# Nanobody edits against a Cyanovirin-N domain-containing protein

The target was a Cyanovirin-N domain-containing protein from an unclassified Pseudogymnoascus fungus, and the sequence used may be just one domain of it. The site lay mostly on strands in its C-terminal part, with neighbouring loops around the rim.

Target sequence: MHFTGTALSLLLALPLPLANPCASGEIGIGYTVFTSIGTGPGGPGPTHVDSTIFADNCDTLDNAADRSNFCTASWSDGYGASCYENDALSVLVPGQLYFPCYKPSGNGLCGNFLFGHAQVFFCCQKLG

Starting nanobody (VHH): QVQLVESGGGSVQAGGSLRLSCAASGSISSFFLLAWFRQAPGKGREGVAVIVGKTLYADAVKGRFTISQDNAKNTLYLQMNSLKPEDTAMYYCAASRVDPRDGRLSLRDLMDYWGQGTQVTVSS

Predicted starting complex, target first:
């Protein structure tokens, strides 16, 4: 008993541009939240929260599975975050430190999809 | 009003060292941010080292430059080792009382106080 159908029309009905929370050349840090899609016994699966480092176009640069705190997440080699009072202070990607970090003025959405969303909590500027 | 005055600039050969000093007319322990910037001819002013509870460095200077402060002397330092011709620039100290979590966008725009700058020239 698997999901079958042509419900892909929902993706084509999104008229709103997905506003990038961070300016060009910045990176974001926050979370990707999603629930597994399922019609099996017990209904939808559990909600997952991953810590995520985003490019300025909302592409995922790195992801730490099942980590709901990016200040303590275990990032891939060359990635990292430093925090001050649980807020992002700086973010490392391979070969580049980003500082300072700031809260985006909007809601920080990097995507909203049927069973989840991606959300930037801080945008970080290139140091140097 | 706080004044910042840089000293210690000059000319050195590549591979040499310099130590920059930034004397403050008031307590530097009251600032949330202390930083060194540099500006090469024809380029924008860029941050190279920051103190904000911890030390942060631009990738171009990491492992070669060290920022430090002496609160008793109200002085900020930049120790520059293994200097390269591309380090040639006017160097500025800067300070801010603003918490960067306040939604401010750039490190440069966060700075409340600037020194006049000191020239560093590295010859090959």
């Amino acid at each position: 008993m698997h999901f079958t159908g042509t419900a892909l029309s929902l993706l084509l009905a999104l008229p709103l541009p997905l506003a990038n929370p961070c300016a060009s050349g910045e990176i974001g840090i926050g979370y990707t939240v999603f629930t597994s899609i399922g019609t099996g016994p017990g209904g939808p699966g559990p909600t997952h929260v991953d810590s995520t480092i985003f490019a300025d176009n909302c592409d995922t640069l790195d992801n730490a599975a099942d980590r709901s705190n990016f200040c303590t997440a275990s990032w891939s080699d060359g990635y990292g975050a430093s925090c001050y009072e649980n807020d992002a202070l700086s973010v490392l990607v391979p070969g580049q430190l980003y500082f300072p970090c700031y809260k985006p003025s909007g809601n920080g959405l990097c995507g909203n999809f049927l069973f989840g969303h991606a959300q930037v909590f801080f945008c970080c500027q290139k140091l140097g | 009003q706080v004044q910042l005055v840089e000293s210690g600039g000059g000319s050195v050969q590549a591979g040499g060292s310099l130590r920059l000093s930034c004397a403050a007319s008031g307590s530097i322990s009251s600032f949330f941010l202390l930083a060194w910037f540099r500006q090469a001819p024809g380029k924008g002013r860029e941050g190279v080292a920051v103190i904000v509870g911890k030390t942060l460095y631009a990738d171009a200077v990491k492992g070669r430059f060290t920022i430090s402060q002496d609160n008793a002397k109200n002085t900020l330092y930049l120790q520059m080792n293994s200097l390269k011709p591309e380090d040639t620039a006017m160097y500025y100290c800067a300070a801010s009382r603003v918490d960067p979590r306040d939604g401010r966008l750039s490190l440069r725009d966060l700075m409340d106080y600037w020194g006049q700058g000191t020239q560093v020239t590295v010859s090959s």

Every structure and outcome here came from computational prediction, and nothing was measured in an experiment. Numbering runs sequentially along each chain, without an antibody numbering scheme. A script chose the edits, and each step was made on, and compared with, the best design so far, called the template.

## CDR2 and CDR3 around the rim

Step 1 was D59Y in CDR2, which scored above the starting design. The aspartate had rested against target Q96 and hydrogen-bonded to its backbone, whereas the tyrosine lay against target G95. A glycine leaves the backbone exposed, and a flat ring covering it was probably worth more than the lost bond. The template took on Y59.

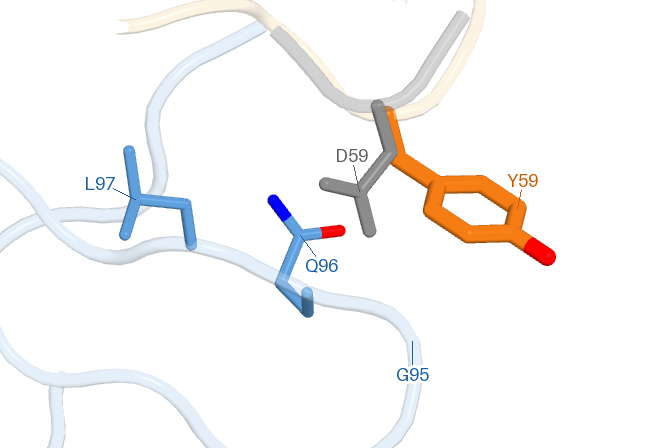
D59Y beside target G95, Q96 and L97, with the old side chain in gray, the new one in orange and target residues in blue. In every panel, a dashed line is a polar contact in that particular model; the text goes by what most predictions agree on, which may be fewer bonds.

Step 2, Y57G in CDR2, scored far below the template and was discarded. The tyrosine had only grazed target L97 and L127, yet with glycine the binder could not be placed with confidence. Such light contacts hardly explain the loss. Possibly the ring supported the binder's own structure, or glycine made this stretch too flexible.

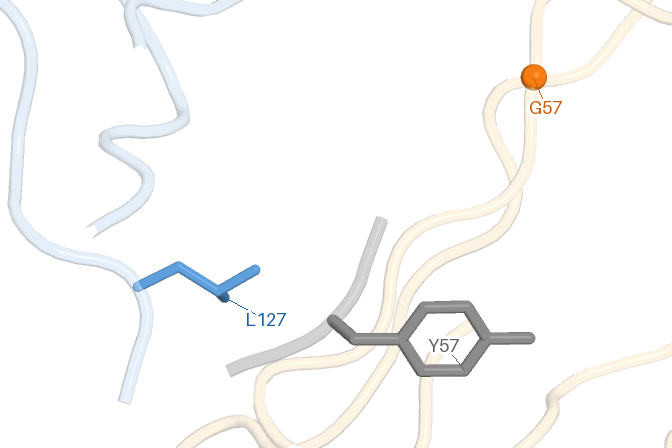
Y57G near target L127, with the variant laid onto the earlier design's pose.

Step 3 combined R104S/S106Y in CDR3 and was far inferior by the score, so neither edit stayed. Binder R104 had formed a salt bridge with target E26, and had both packed against and hydrogen-bonded to target Y102. Binder S106 had just brushed target Q125. The variant had no reliable pose. Serine cannot replace arginine's charge or reach, and the tyrosine may have been too bulky, but the two effects could not be separated.

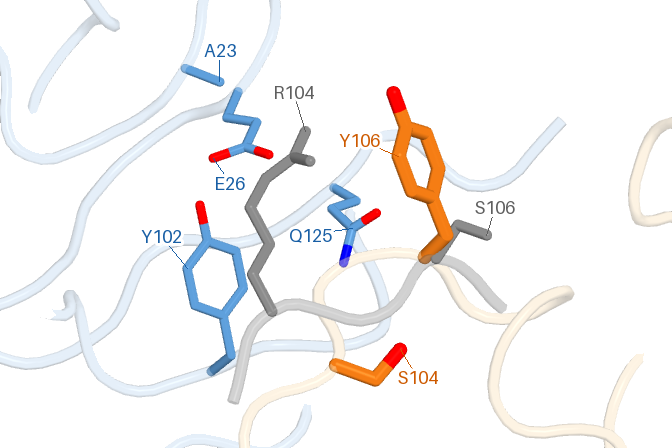
R104S/S106Y near target A23, E26, Y102 and Q125, with the variant overlaid on the earlier design's pose.

In step 4, L105I in CDR3 scored about level with the template. Both residues hydrogen-bonded to target Q125 through their backbone, which probably explains why side-chain branching mattered little. Binder L110 lost its packing on target P100 without evident cost. The template remained unchanged.

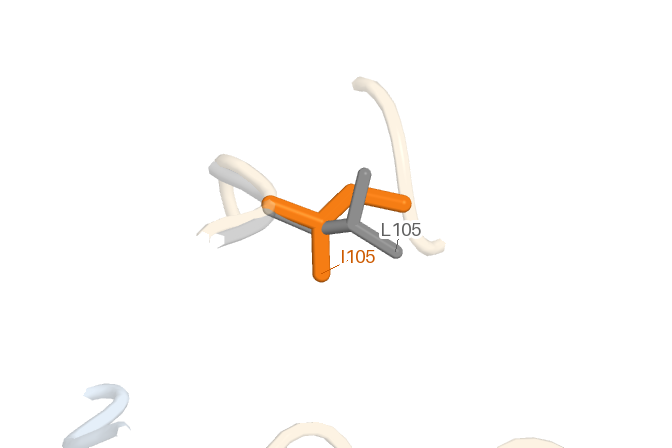
L105I, with no target residue close enough to be drawn.

## The strand face and its acidic edge

Step 5 made V52A in CDR2, and the variant was predicted to bind more weakly. Valine had touched both L89 and F99 of the target, while alanine reached only F99. Binder K54 also lost its hydrogen bond to target S82, and binder L56 its packing on target L97. The smaller side chain seems to have underfilled this hydrophobic patch, and V52 was retained.

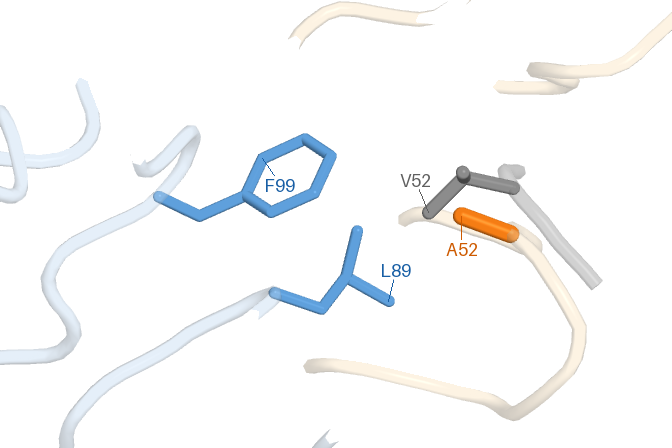
V52A next to target L89 and F99.

Step 6, Y57F/R101L, scored below the template and was dropped. In CDR3, R101 had made salt bridges with target E85 and D87 and a hydrogen bond to the backbone of target Y84. Leucine still packed on Y84 and D87 and added target L89, but could make none of those polar interactions.

In CDR2, F57 settled against target L97, and binder Y59 and V61 picked up hydrophobic contacts. Meanwhile binder V52, K54 and L56 lost their contacts with target L89, S82 and L97, respectively. Removing a positive charge from beside acidic residues is a plausible cause of the decline, though neither edit was tried alone.

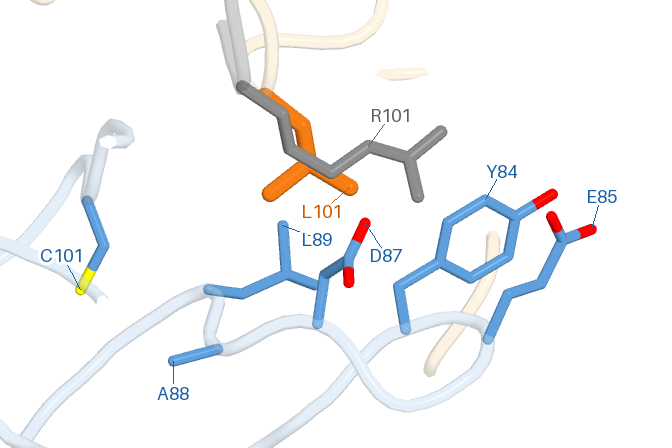
R101L among target Y84, E85, D87 and L89.

Step 7 paired D99N/L105I in CDR3 and was superior by the score. Binder D99 had scarcely reached target Y84, whereas N99 packed against it, and I105 kept the backbone bond to target Q125. The gain came even though binder R101 lost its bond to the Y84 backbone and its packing on target D87, and binder L110 left target P100.

Since L105I alone had changed little on this same template, D99N was the likelier source. A neutral amide may sit more comfortably than a carboxylate near the target's E85 and D87. Both edits were carried forward.

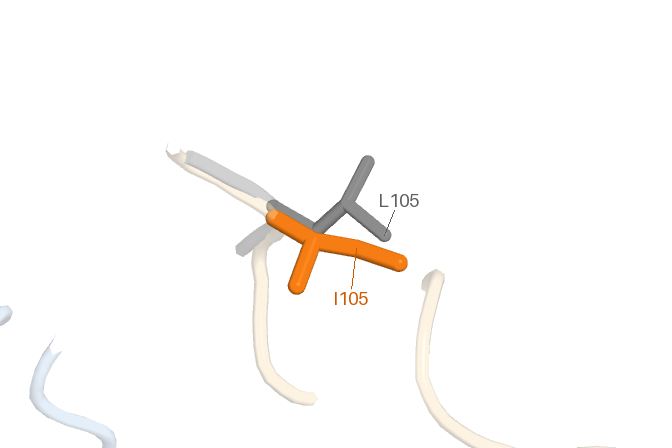
L105I as made in step 7, with no target residue near enough to be shown.

With K54I in CDR2, step 8 was predicted to bind more tightly than the template. Lysine's hydrogen bond to target S82 gave way to isoleucine packing on target L89, and binder L56 gained contact with target S90. An exposed hydrogen bond competes with water, so covering a leucine was plausibly the better use of this position. I54 joined the template.

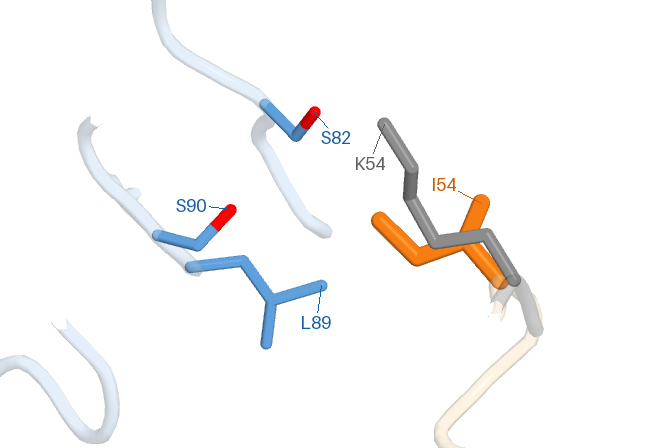
K54I beside target S82, L89 and S90.

Step 9, Y59D, restored the original CDR2 residue and scored far below the template. The ring's packing on target G95 was lost, and the aspartate only skimmed target G95 and Q96 without recovering its earlier hydrogen bond. Binder V50 also lost contact with target L127. This agreed with step 1 in favouring the ring, and Y59 stayed.

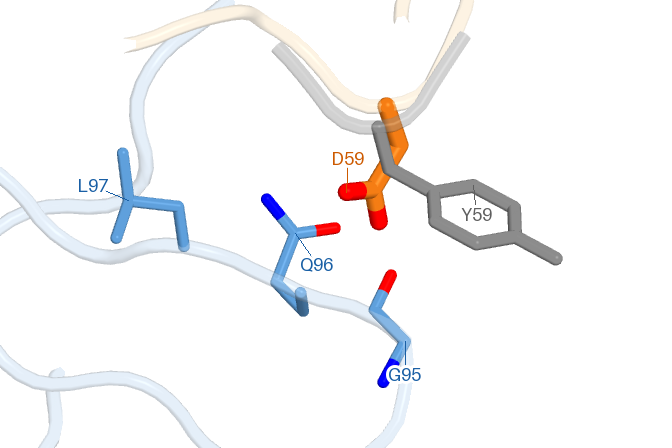
Y59D near target G95, Q96 and L97.

Step 10 introduced L56N in CDR2, which was predicted to bind far more weakly and was rejected. Leucine had lain across target S90, L97 and F99, but asparagine held no stable contact and the pose shifted. Binder I54 moved from target L89 to Y84, while binder V50 and A58 lost target L127 and V61 picked it up. Asparagine is close to leucine in size, so its polarity was probably the problem on this largely nonpolar surface.

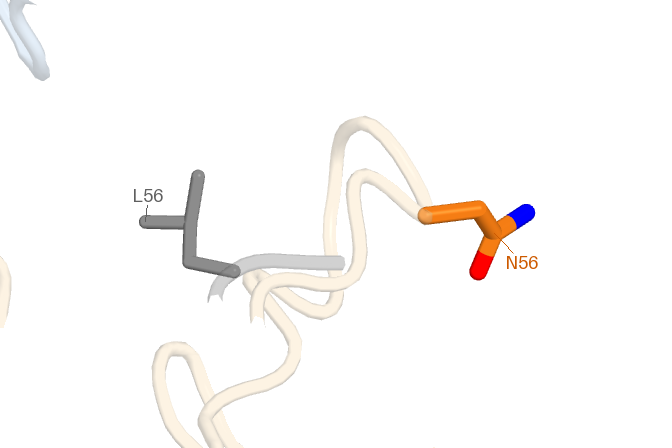
L56N with the old binder laid onto the new pose, where no target residue is close enough to be drawn.

## CDR1 and CDR3 along target residues 99 to 103 and Q125

Step 11, L33I/G103S, scored above the template. In CDR1, I33 touched target F99 more lightly than leucine had. In CDR3, G103 had grazed target Y102 and K103, and S103 grazed only Y102. The gains appeared elsewhere: binder D102 formed a salt bridge with target K103, and binder L110 returned to target P100. Replacing glycine may have steadied CDR3, but neither edit can be credited separately. Both entered the template.

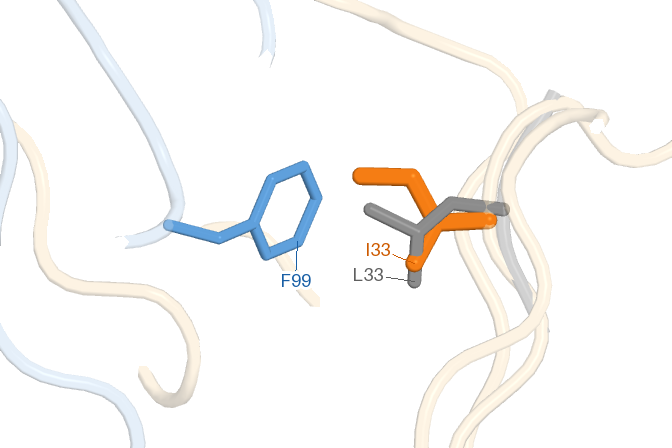
L33I next to target F99.

For step 12, P100E in the binder's CDR3 left the score essentially unchanged. The proline had touched the target in the starting design, but by now it had no persistent contact, and neither did the glutamate. That likely explains the tolerance of a new charge. The template kept proline.

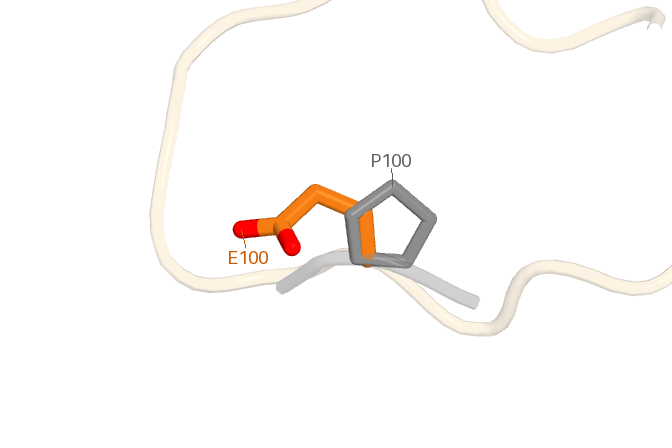
Binder P100E, with no target residue close enough to be drawn.

Step 13 tried S106A in CDR3 and scored on a par with the template. Serine and alanine each just brushed target Q125, suggesting that the hydroxyl contributed little. The edit was not adopted.

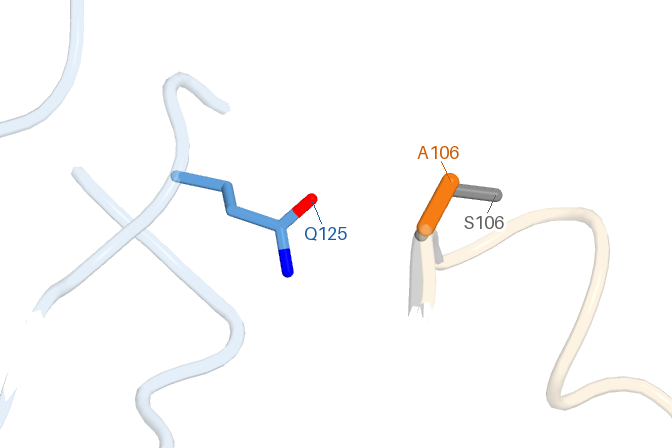
S106A beside target Q125.

## CDR2 and CDR1 across the strand face

Step 14, L56A in CDR2, was far inferior by the score. Leucine's packing on target S90, L97 and F99 was replaced by a complex with no dependable pose. Alanine is nonpolar but presumably too short to span those residues, so the template kept L56.

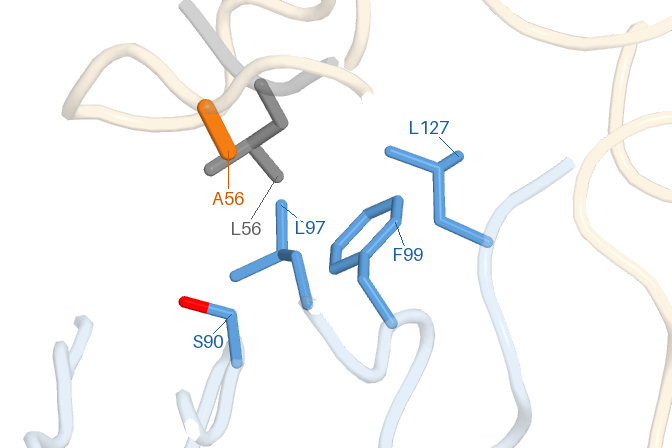
L56A with target S90, L97, F99 and L127.

In step 15, L56Y also scored far below the template and was set aside. Tyrosine packed on target S90 and L97 and added a hydrogen bond to S90, but lost target F99. Binder I54 came away from target L89, and binder A58 from target L127. Together with asparagine and alanine, this suggested that the position needed leucine's shape as well as its hydrophobicity.

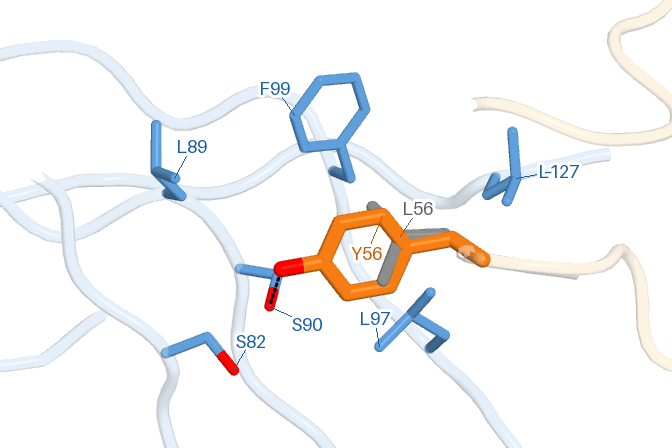
L56Y among target S82, L89, S90, L97, F99 and L127.

Step 16 made F32Y/I54Y, which was predicted to bind more weakly and was not kept. In CDR1, F32 had packed on target Y84, while Y32 made only glancing contact. In CDR2, Y54 preserved the contact with target L89, added packing on target S82 and hydrogen-bonded to the backbone of target C83. Looser packing at Y84 may have outweighed those additions, although either edit could have been responsible.

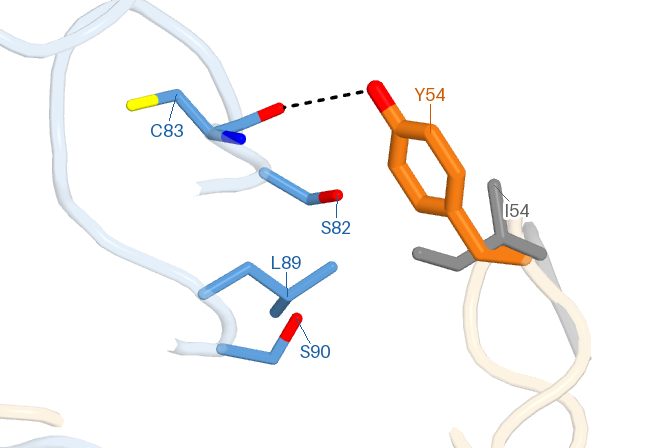
I54Y near target S82, C83, L89 and S90.

## The whole interface

The best design was the template from step 11, carrying L33I/K54I/D59Y/D99N/G103S/L105I. It scored far above the starting nanobody, and its interface was predicted with confidence.

Final sequence: QVQLVESGGGSVQAGGSLRLSCAASGSISSFFILAWFRQAPGKGREGVAVIVGITLYAYAVKGRFTISQDNAKNTLYLQMNSLKPEDTAMYYCAASRVNPRDSRISLRDLMDYWGQGTQVTVSS

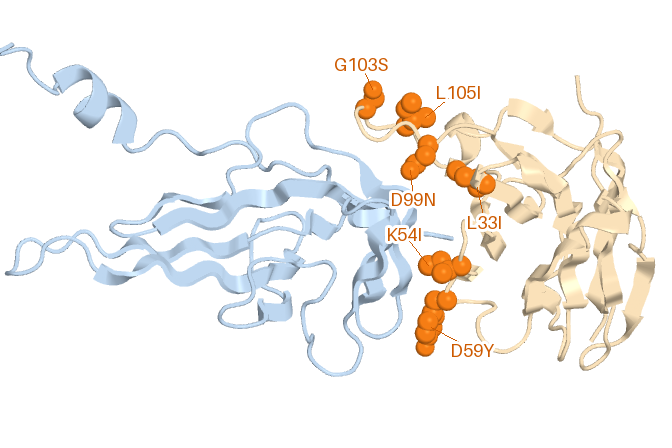
The final complex, with the target in pale blue, the binder in pale orange and side chains that differ from the start as orange spheres.

The predictions favoured a closely fitted nonpolar CDR2 over the target's L89, L97, F99 and L127. Binder L56 was especially sensitive, with smaller, polar and aromatic replacements all faring far worse. Around it, they favoured valine at 52, isoleucine at 54 and tyrosine at 59 over target G95, along with keeping Y57 despite its light contact. Binder V50, A58, L107 and L110 completed the nonpolar surface, and F32 covered target Y84.

At the rim, the favoured design matched charges: binder R101 with target D87, R104 with target E26, and D102 with target K103. Neutral asparagine appeared preferable at binder 99. Support for these choices was less direct, as it came from paired edits. Binder positions 100, 105 and 106 tolerated the single swaps tried.

The predictions argued against shrinking the hydrophobic side chains of CDR2, putting glycine at 57 or aspartate at 59, and probably against removing the CDR3 arginines. They also gave no reason to trade well-fitted packing for an extra hydrogen bond.